Nanobody variants against a Selenomonas PAS domain-containing protein

Target, a PAS domain-containing protein from Selenomonas sp. (possibly one domain of it): MHQADGRILYANDALVTLFGCKTAEAFRTFSKGKASTLIHPDDKARVKAALAAQSSAKDTTATTRCRIVTQDGTTKHVCIITRQVPDEERGVVSYSVIVEEENMA

Starting nanobody and first template, numbered sequentially along the chain: QVQLQESGGGLVQTGGSLRLSCKASGRLSDNYLVAWSRQAPGKQREFVASIRWGSGNTYYSGSVKGRFTVSRDNAKETVYLQMNDLKPEDSAVYYCAAYNPALAFLFGSDEYYWGRGTQVTVSS

Computed backbone of the complex, before any changes:
């Protein structure tokens, strides 16, 4: 998943399928083109706090764990791994890999 | 909380040079980007250049690469934009912004701290 300023620039077939969408167009409609829409509402504040606590200047990679909500309302536990990459139009964009994790209570 | 103040704007002739400053009040963590953007009347705001606070890594738009340089002082509180070989199309209000890219990439524009802007006018 490629991102800039919270907008989803690209999503591959695996990501589209993870959210229960049949097509990239359905995924764009469901997500409204925004990465924050994908995160479970109850996890947004915790994810913000966790990312704010990360401070290393040499890490162009960020990792966070949260719940996501699929198109049919199902909740999944995931790890989001994001790498920052230079871009001549936007300065820096993000590539994200989302890995589903089993919830171990 | 971070507050930003730009300075150094003004009127300059084509081919001239100007240096903008962005002073940060408050502490920026090392993973923050400090970015310059600009907006001319009737146009959308566009990226110009940025620097990662801790590493000093720099990034440039294609339109300014080779003419503009972004840098940070040793005190780590001020970011500069050195603008050389200025052209009339560089005329705009220049803004600096500071943001944590991991937050901004997921949560969008509300995660930015913005300065008030400084006017740059390049006469022909």
């Amino acid at each position: 998943m490629h991102q800039a300023d919270g907008r989803i620039l690209y999503a591959n077939d695996a990501l589209v399928t993870l959210f229960g969408c049949k097509t990239a167009e359905a995924f764009r409609t469901f997500s409204k083109g925004k990465a924050s829409t994908l995160i479970h509402p109850d996890d947004k504040a915790r994810v913000k706090a966790a990312l704010a606590a990360q401070s290393s200047a040499k890490d162009t990679t960020a990792t966070t764990r949260c719940r996501i909500v699929t198109q049919d309302g199902t909740t999944k536990h995931v790890c989001i791994i994001t790498r920052q990459v230079p871009d001549e139009e936007r300065g820096v964009v993000s590539y994200s890999v989302i890995v589903e994790e089993e919830n171990m209570a | 909380q971070v507050q930003l103040q730009e300075s150094g704007g003004g009127l300059v002739q084509t081919g001239g040079s100007l240096r903008l400053s962005c002073k940060a009040s408050g502490r920026l963590s090392d993973n923050y980007l400090v970015a310059w953007s600009r907006q001319a009347p009737g146009k959308q705001r566009e990226f110009v250049a940025s620097i990662r606070w801790g590493s000093g890594n720099t990034y440039y738009s294609g339109s300014v690469k080779g003419r503009f340089t972004v840098s940070r002082d040793n005190a780590k509180e001020t970011v500069y934009l050195q603008m050389n070989d200025l052209k009339p199309e560089d005329s705009a209000v220049y803004y600096c912004a500071a943001y944590n890219p991991a937050l901004a990439f997921l949560f969008g524009s509300d995660e930015y701290y913005w300065g008030r802007g400084t006017q740059v006018t390049v006469s022909s």

All structures and binding effects described here are computed predictions, not experimental measurements.

1. Arg52Tyr + Phe107Tyr. Predicted binding is weaker. In CDR2, Arg52 lies against target Ala57 and hydrogen-bonds to Gln84, whereas tyrosine only grazes the surface. In CDR3, Phe107 nestles among target Ser36, Ile39, Lys44, Val47 and Lys48, and tyrosine keeps only Lys48. Its hydroxyl may suit this largely nonpolar site poorly, but either replacement could be responsible.

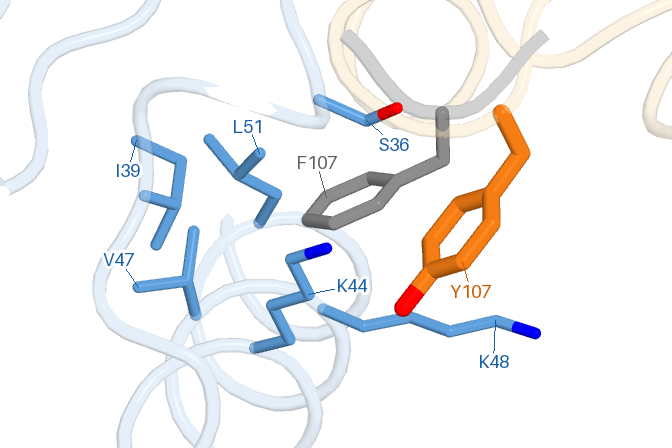
Phe107Tyr near target Ile39, Lys44, Val47 and Lys48, with the old side chain gray, the new one orange and target residues blue. The close-ups each come from a single predicted structure, whose polar contacts are dashed; the description keeps to bonds found in a majority of the models.

2. Gly108His is predicted to weaken binding. The CDR3 glycine hardly reaches target Asp5 and Gly6, while histidine rests against Asp5 and Lys34. Nearby, binder Tyr112 loses its hydrogen bond to Asp5, and the salt bridge to target Lys48 passes from binder Glu111 to Asp110. Accommodating a side chain here may unsettle the loop.

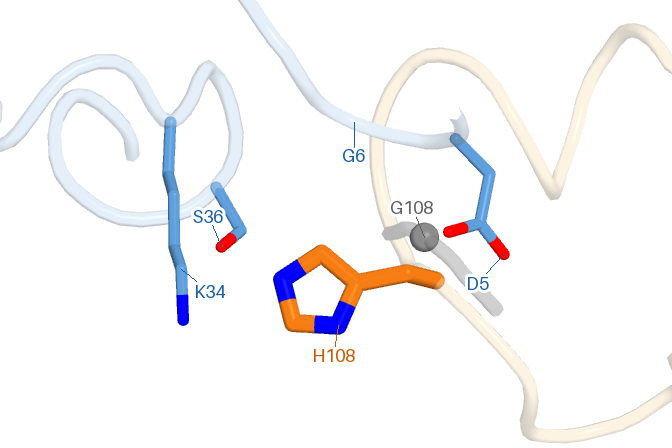
Gly108His beside target Asp5, Gly6 and Lys34.

3. Tyr59Arg + Leu103Lys gives a large predicted loss. In the template, CDR2 Tyr59 covers target Pro86 and Val92, and CDR3 Leu103 meets target Lys48, Leu51 and Ala52. The variant cannot be placed reliably, so its contacts are unknown. Positive charges plausibly fit badly at these mostly hydrophobic spots.

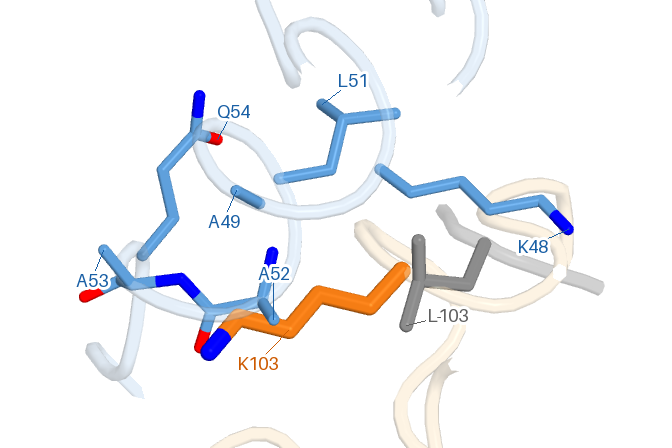
Leu103Lys, laid onto the template's pose, near target Lys48, Leu51 and Ala52.

4. Gly108Asp + Ser109Gly. The result is a predicted loss. Both CDR3 positions start with only marginal contact. Asp108 forms a salt bridge with target Lys34, and Gly109 makes no lasting contact. Binder Phe105 loses its backbone hydrogen bond to target Gly6, and Asp110 again takes over Glu111's salt bridge. Moving the glycine may cost more in loop shape than the new charge pair returns.

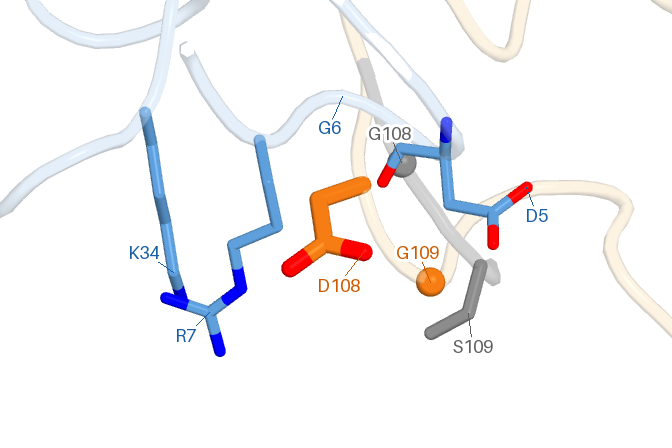
Gly108Asp + Ser109Gly with target Asp5, Gly6, Arg7 and Lys34.

5. Leu106Glu makes predicted binding weaker. This CDR3 position keeps its backbone hydrogen bond to target Ser36 and now touches Leu51, while binder Asp30 leaves target Ala57. A likely cost is removing water from a carboxylate in nonpolar surroundings.

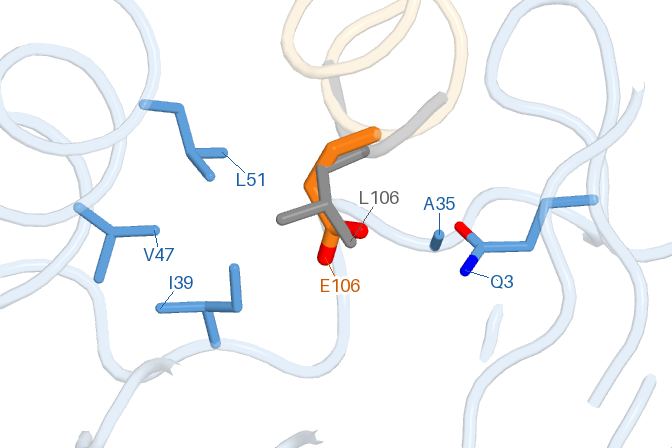
Leu106Glu among target Ala35, Ile39, Val47 and Leu51.

6. Arg52Asn + Ala104Phe is predicted to weaken binding greatly. No dependable binding arrangement emerges. The pair removes the arginine that bonds to target Gln84 and adds a ring where CDR3 Ala104 pairs backbone to backbone with target Gly6. Crowding at that close approach is one possible explanation.

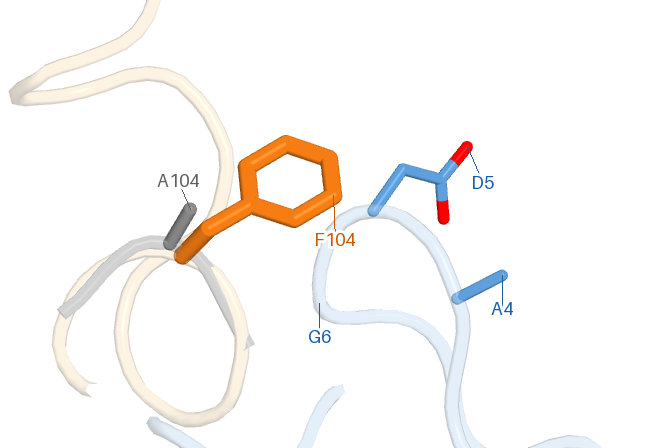
Ala104Phe next to target Ala4, Asp5 and Gly6.

7. Arg52Asn. On its own, this replacement brings a predicted loss. The shorter side chain gives up the bond to target Gln84 and only brushes Ala57, and the hydrogen bonds from binder Phe105 and Tyr112 also disappear. The loss is smaller than in variant 6, suggesting that Ala104Phe adds its own penalty there.

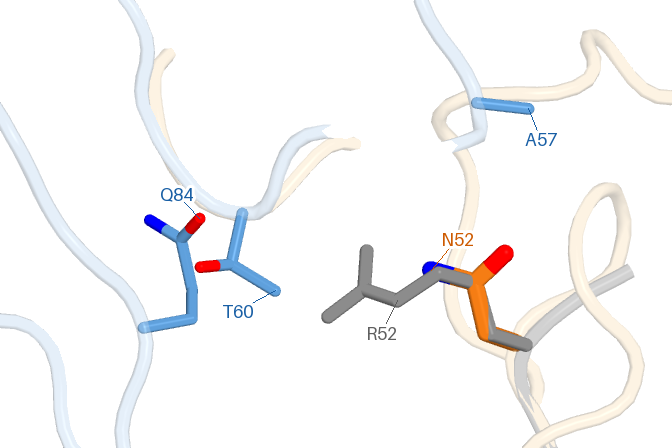
Arg52Asn with target Ala57, Thr60 and Gln84.

8. Pro101Arg + Leu103Glu. Predicted binding is far weaker, and the complex is too uncertain to assign contacts. In the template's CDR3, Pro101 sits on target Gln84 and Leu103 on the target helix carrying Leu51. Losing proline's rigidity, leucine's hydrophobic surface or both could account for the result.

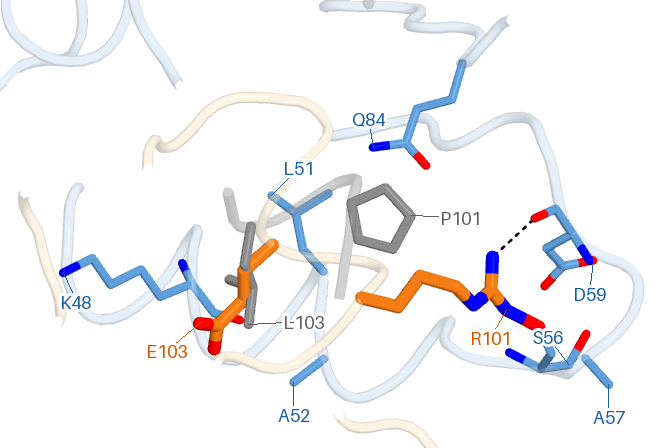
Pro101Arg + Leu103Glu near target Lys48, Leu51, Ala52 and Gln84.

9. Ser55Tyr + Leu106Glu produces a large predicted loss, with no trustworthy placement on the target. Binder Ser55, in CDR2, originally just skims target Ala57. Leu106Glu alone is less damaging, so the bulky tyrosine probably adds to the cost, though no contacts show how.

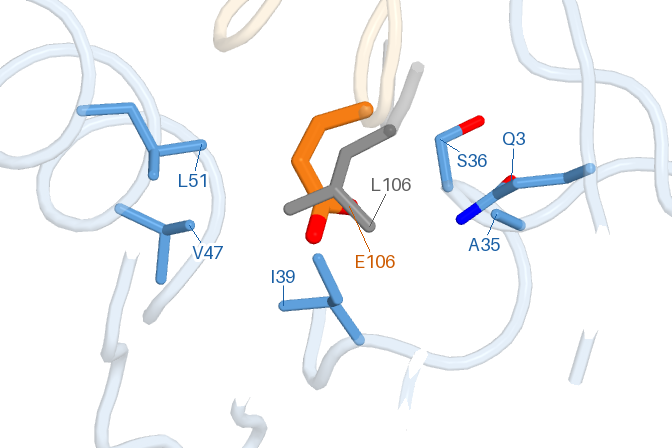
Leu106Glu with target Ala35, Ser36, Ile39 and Leu51.

10. Phe105Asp is predicted to strengthen binding, and the variant becomes the template. The CDR3 phenylalanine lies against target Gln84, Val92, Val93 and Ser94. Aspartate instead fits against Gln3, Ala4 and Ser94, hydrogen-bonding to the backbones of Asp5 and Ser94 and to the Ser94 side chain. The backbone bond to Gly6 survives, although binder Tyr112 loses its bond to Asp5. Well-placed donors apparently make this site better for a small acceptor than for a ring.

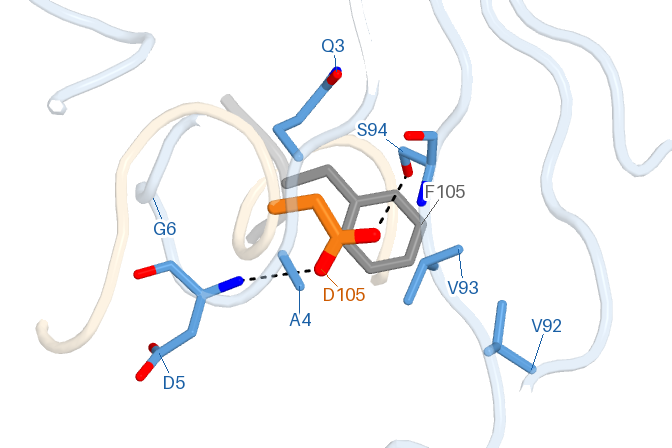
Phe105Asp among target Gln3, Ala4, Asp5, Gly6 and Ser94.

11. Ser109Pro + Tyr112Lys yields a predicted gain, and both CDR3 replacements are carried forward. Proline settles against target Asp5, which serine scarcely reaches, and Lys112 turns tyrosine's simple contact with Asp5 into a salt bridge. Binder Asn100 gains a bond to the target Leu51 backbone, while Arg52 loses its bond to target Gln84. Proline may stiffen the loop and lysine may offset the closeness of binder Asp105 to Asp5, but their effects are not separated.

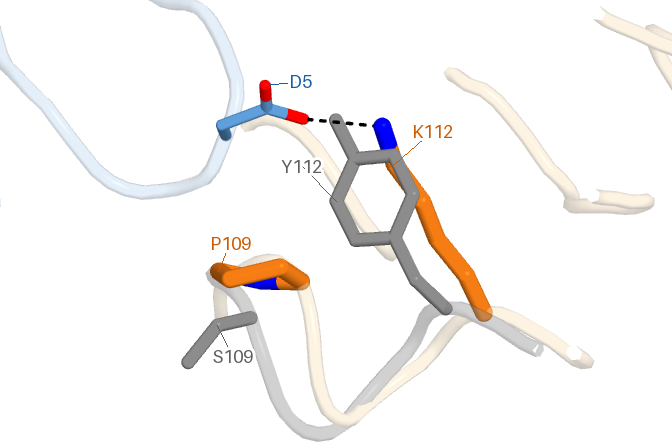
Ser109Pro + Tyr112Lys around target Asp5.

12. Leu33His leaves predicted binding essentially unchanged, so the template keeps leucine. Both side chains at this CDR1 position rest on target Val92, suggesting that the contact tolerates some polarity.

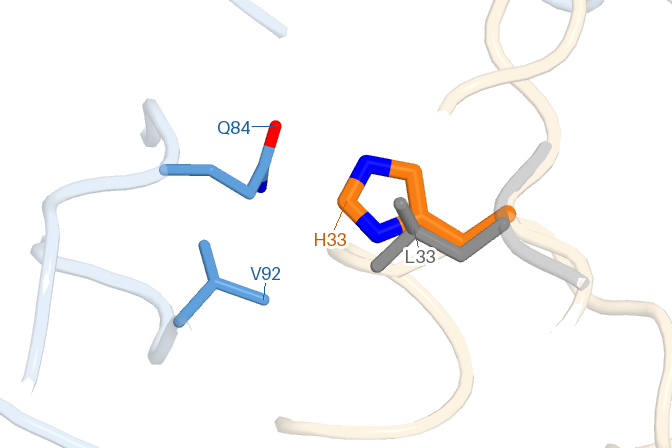
Leu33His beside target Gln84 and Val92.

13. Asp30Asn + Asn31Lys. Predicted binding is about the same, and neither CDR1 replacement is kept. Position 30 trades contact with target Ala57 for a faint touch on Asp59. Lys31 preserves asparagine's bond to the target Gln54 backbone and its contact with Ser55, and the added charge finds no salt bridge.

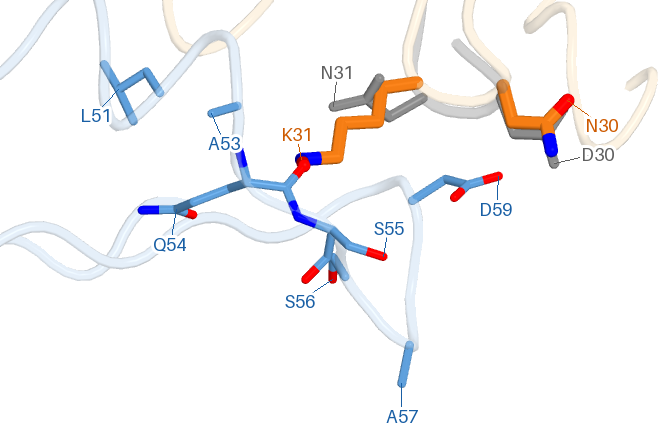
Asp30Asn + Asn31Lys along target Gln54, Ser55, Ala57 and Asp59.

14. Leu103Tyr + Phe107Ile is predicted to weaken binding sharply. Tyr103 retains leucine's contacts with target Lys48 and Leu51 and adds Ala52. Ile107 holds target Lys44 and Val47 but loses Ser36, Ile39 and Lys48. Binder Asn31 and Asn100 also lose bonds to the target helix backbone. An underfilled site at 107, extra bulk at 103 or both may be at fault.

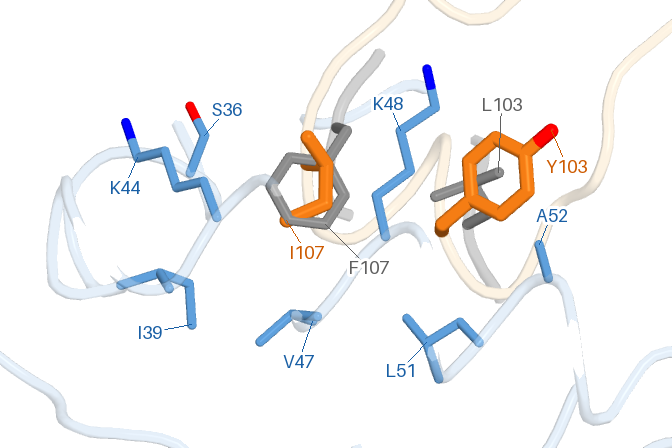
Leu103Tyr + Phe107Ile with target Ile39, Lys44, Val47, Lys48 and Leu51.

15. Asp30Tyr + Arg52Tyr. Predicted binding is stronger, making this the new template. Tyr30 lies against target Ser56 and Lys58 in place of Ala57. Tyr52 gives up arginine's contact with target Thr60 and only skirts Gln84 and Val92. Target Ser55 gains a contact with binder Tyr32 and a hydrogen bond from Asn100. The contacts point toward better CDR1 packing, though neither replacement is isolated. Arg52 may be easier to spare now that its Gln84 bond is already gone.

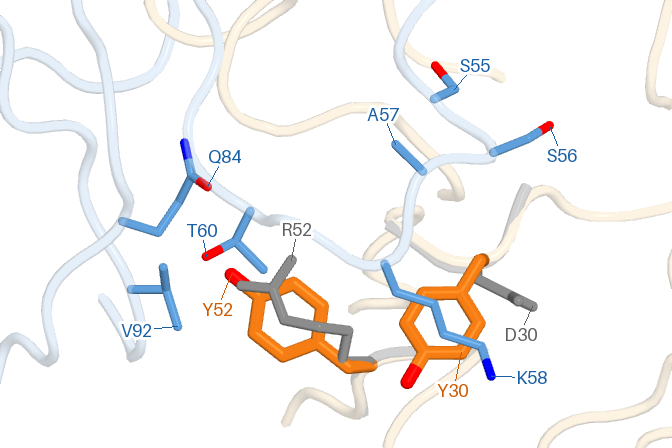
Asp30Tyr + Arg52Tyr near target Ser56, Lys58, Thr60 and Gln84.

16. Ala102Phe results in a predicted loss. The CDR3 alanine is only loosely in touch with the target, whereas phenylalanine presses on Leu51, Thr60, Thr61, Ala62, Thr82 and Gln84. Binder Asn100 loses its bond to target Ser55. The broader contact does not explain the loss, though the ring may be too large for the space.

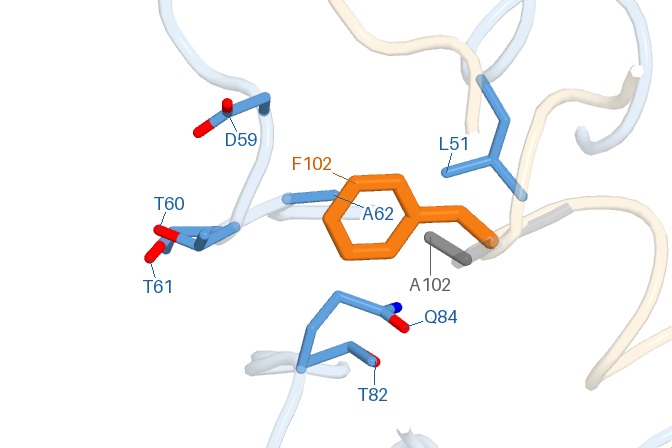
Ala102Phe among target Leu51, Thr60, Ala62, Thr82 and Gln84.

17. Leu103Gly + Pro109Ser. Predicted binding is much weaker, and the template stands. Glycine gives up leucine's packing against target Lys48 and Leu51, and serine loses most of proline's contact with Asp5. Some CDR1 contacts with target Ser55 and Lys58 also vanish. Both replacements remove nonpolar surface and probably loosen CDR3.

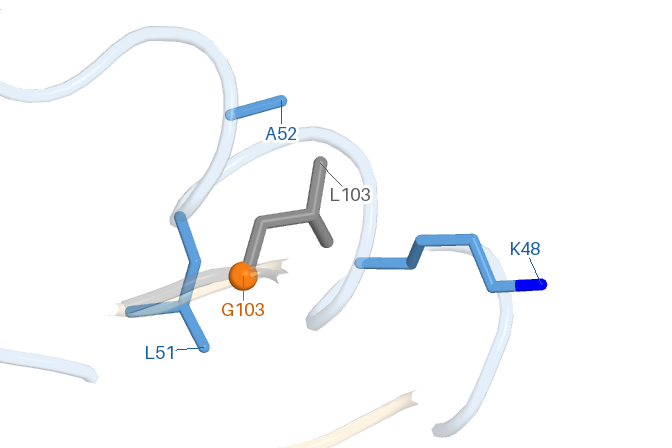
Leu103Gly beside target Lys48, Leu51 and Ala52.

The best design is variant 15, carrying Asp30Tyr + Arg52Tyr + Phe105Asp + Ser109Pro + Tyr112Lys. Its predicted binding is far stronger than the starting nanobody's, and its interface is modelled with confidence.

Final sequence: QVQLQESGGGLVQTGGSLRLSCKASGRLSYNYLVAWSRQAPGKQREFVASIYWGSGNTYYSGSVKGRFTVSRDNAKETVYLQMNDLKPEDSAVYYCAAYNPALADLFGPDEKYWGRGTQVTVSS

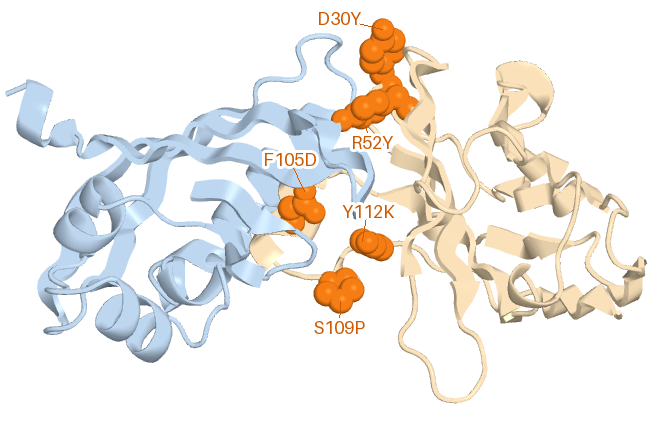
The whole final complex, with the target pale blue, the binder pale orange and side chains that differ from the start as orange spheres.

The predictions favor an interface carried mainly by CDR3, with distinct hydrophobic and polar parts. Binder Leu103, Leu106 and Phe107 cover the target surface around Ile39, Val47, Lys48 and Leu51. Every variant altering them has weaker predicted binding, although only position 106 is tested alone. The polar part favors aspartate at 105, bonded to target Ser94 and the Asp5 backbone, with Pro109 and Lys112 together engaging Asp5. Backbone bonds from binder 104 and 105 to target Gly6, and from 106 to Ser36, hold the loop in place.

Outside CDR3, the predictions favor Tyr30 on the target loop at Ser56 and Lys58, tested only together with Tyr52. Binder Leu33, Phe47 and Tyr59 cover target Arg90 to Val92, and arginine at 52 appears worth keeping while it bonds to Gln84. The predictions argue against charges at the hydrophobic positions, large rings in place of Ala102 or probably Ala104, and replacing Gly108, even when the new side chain adds contacts.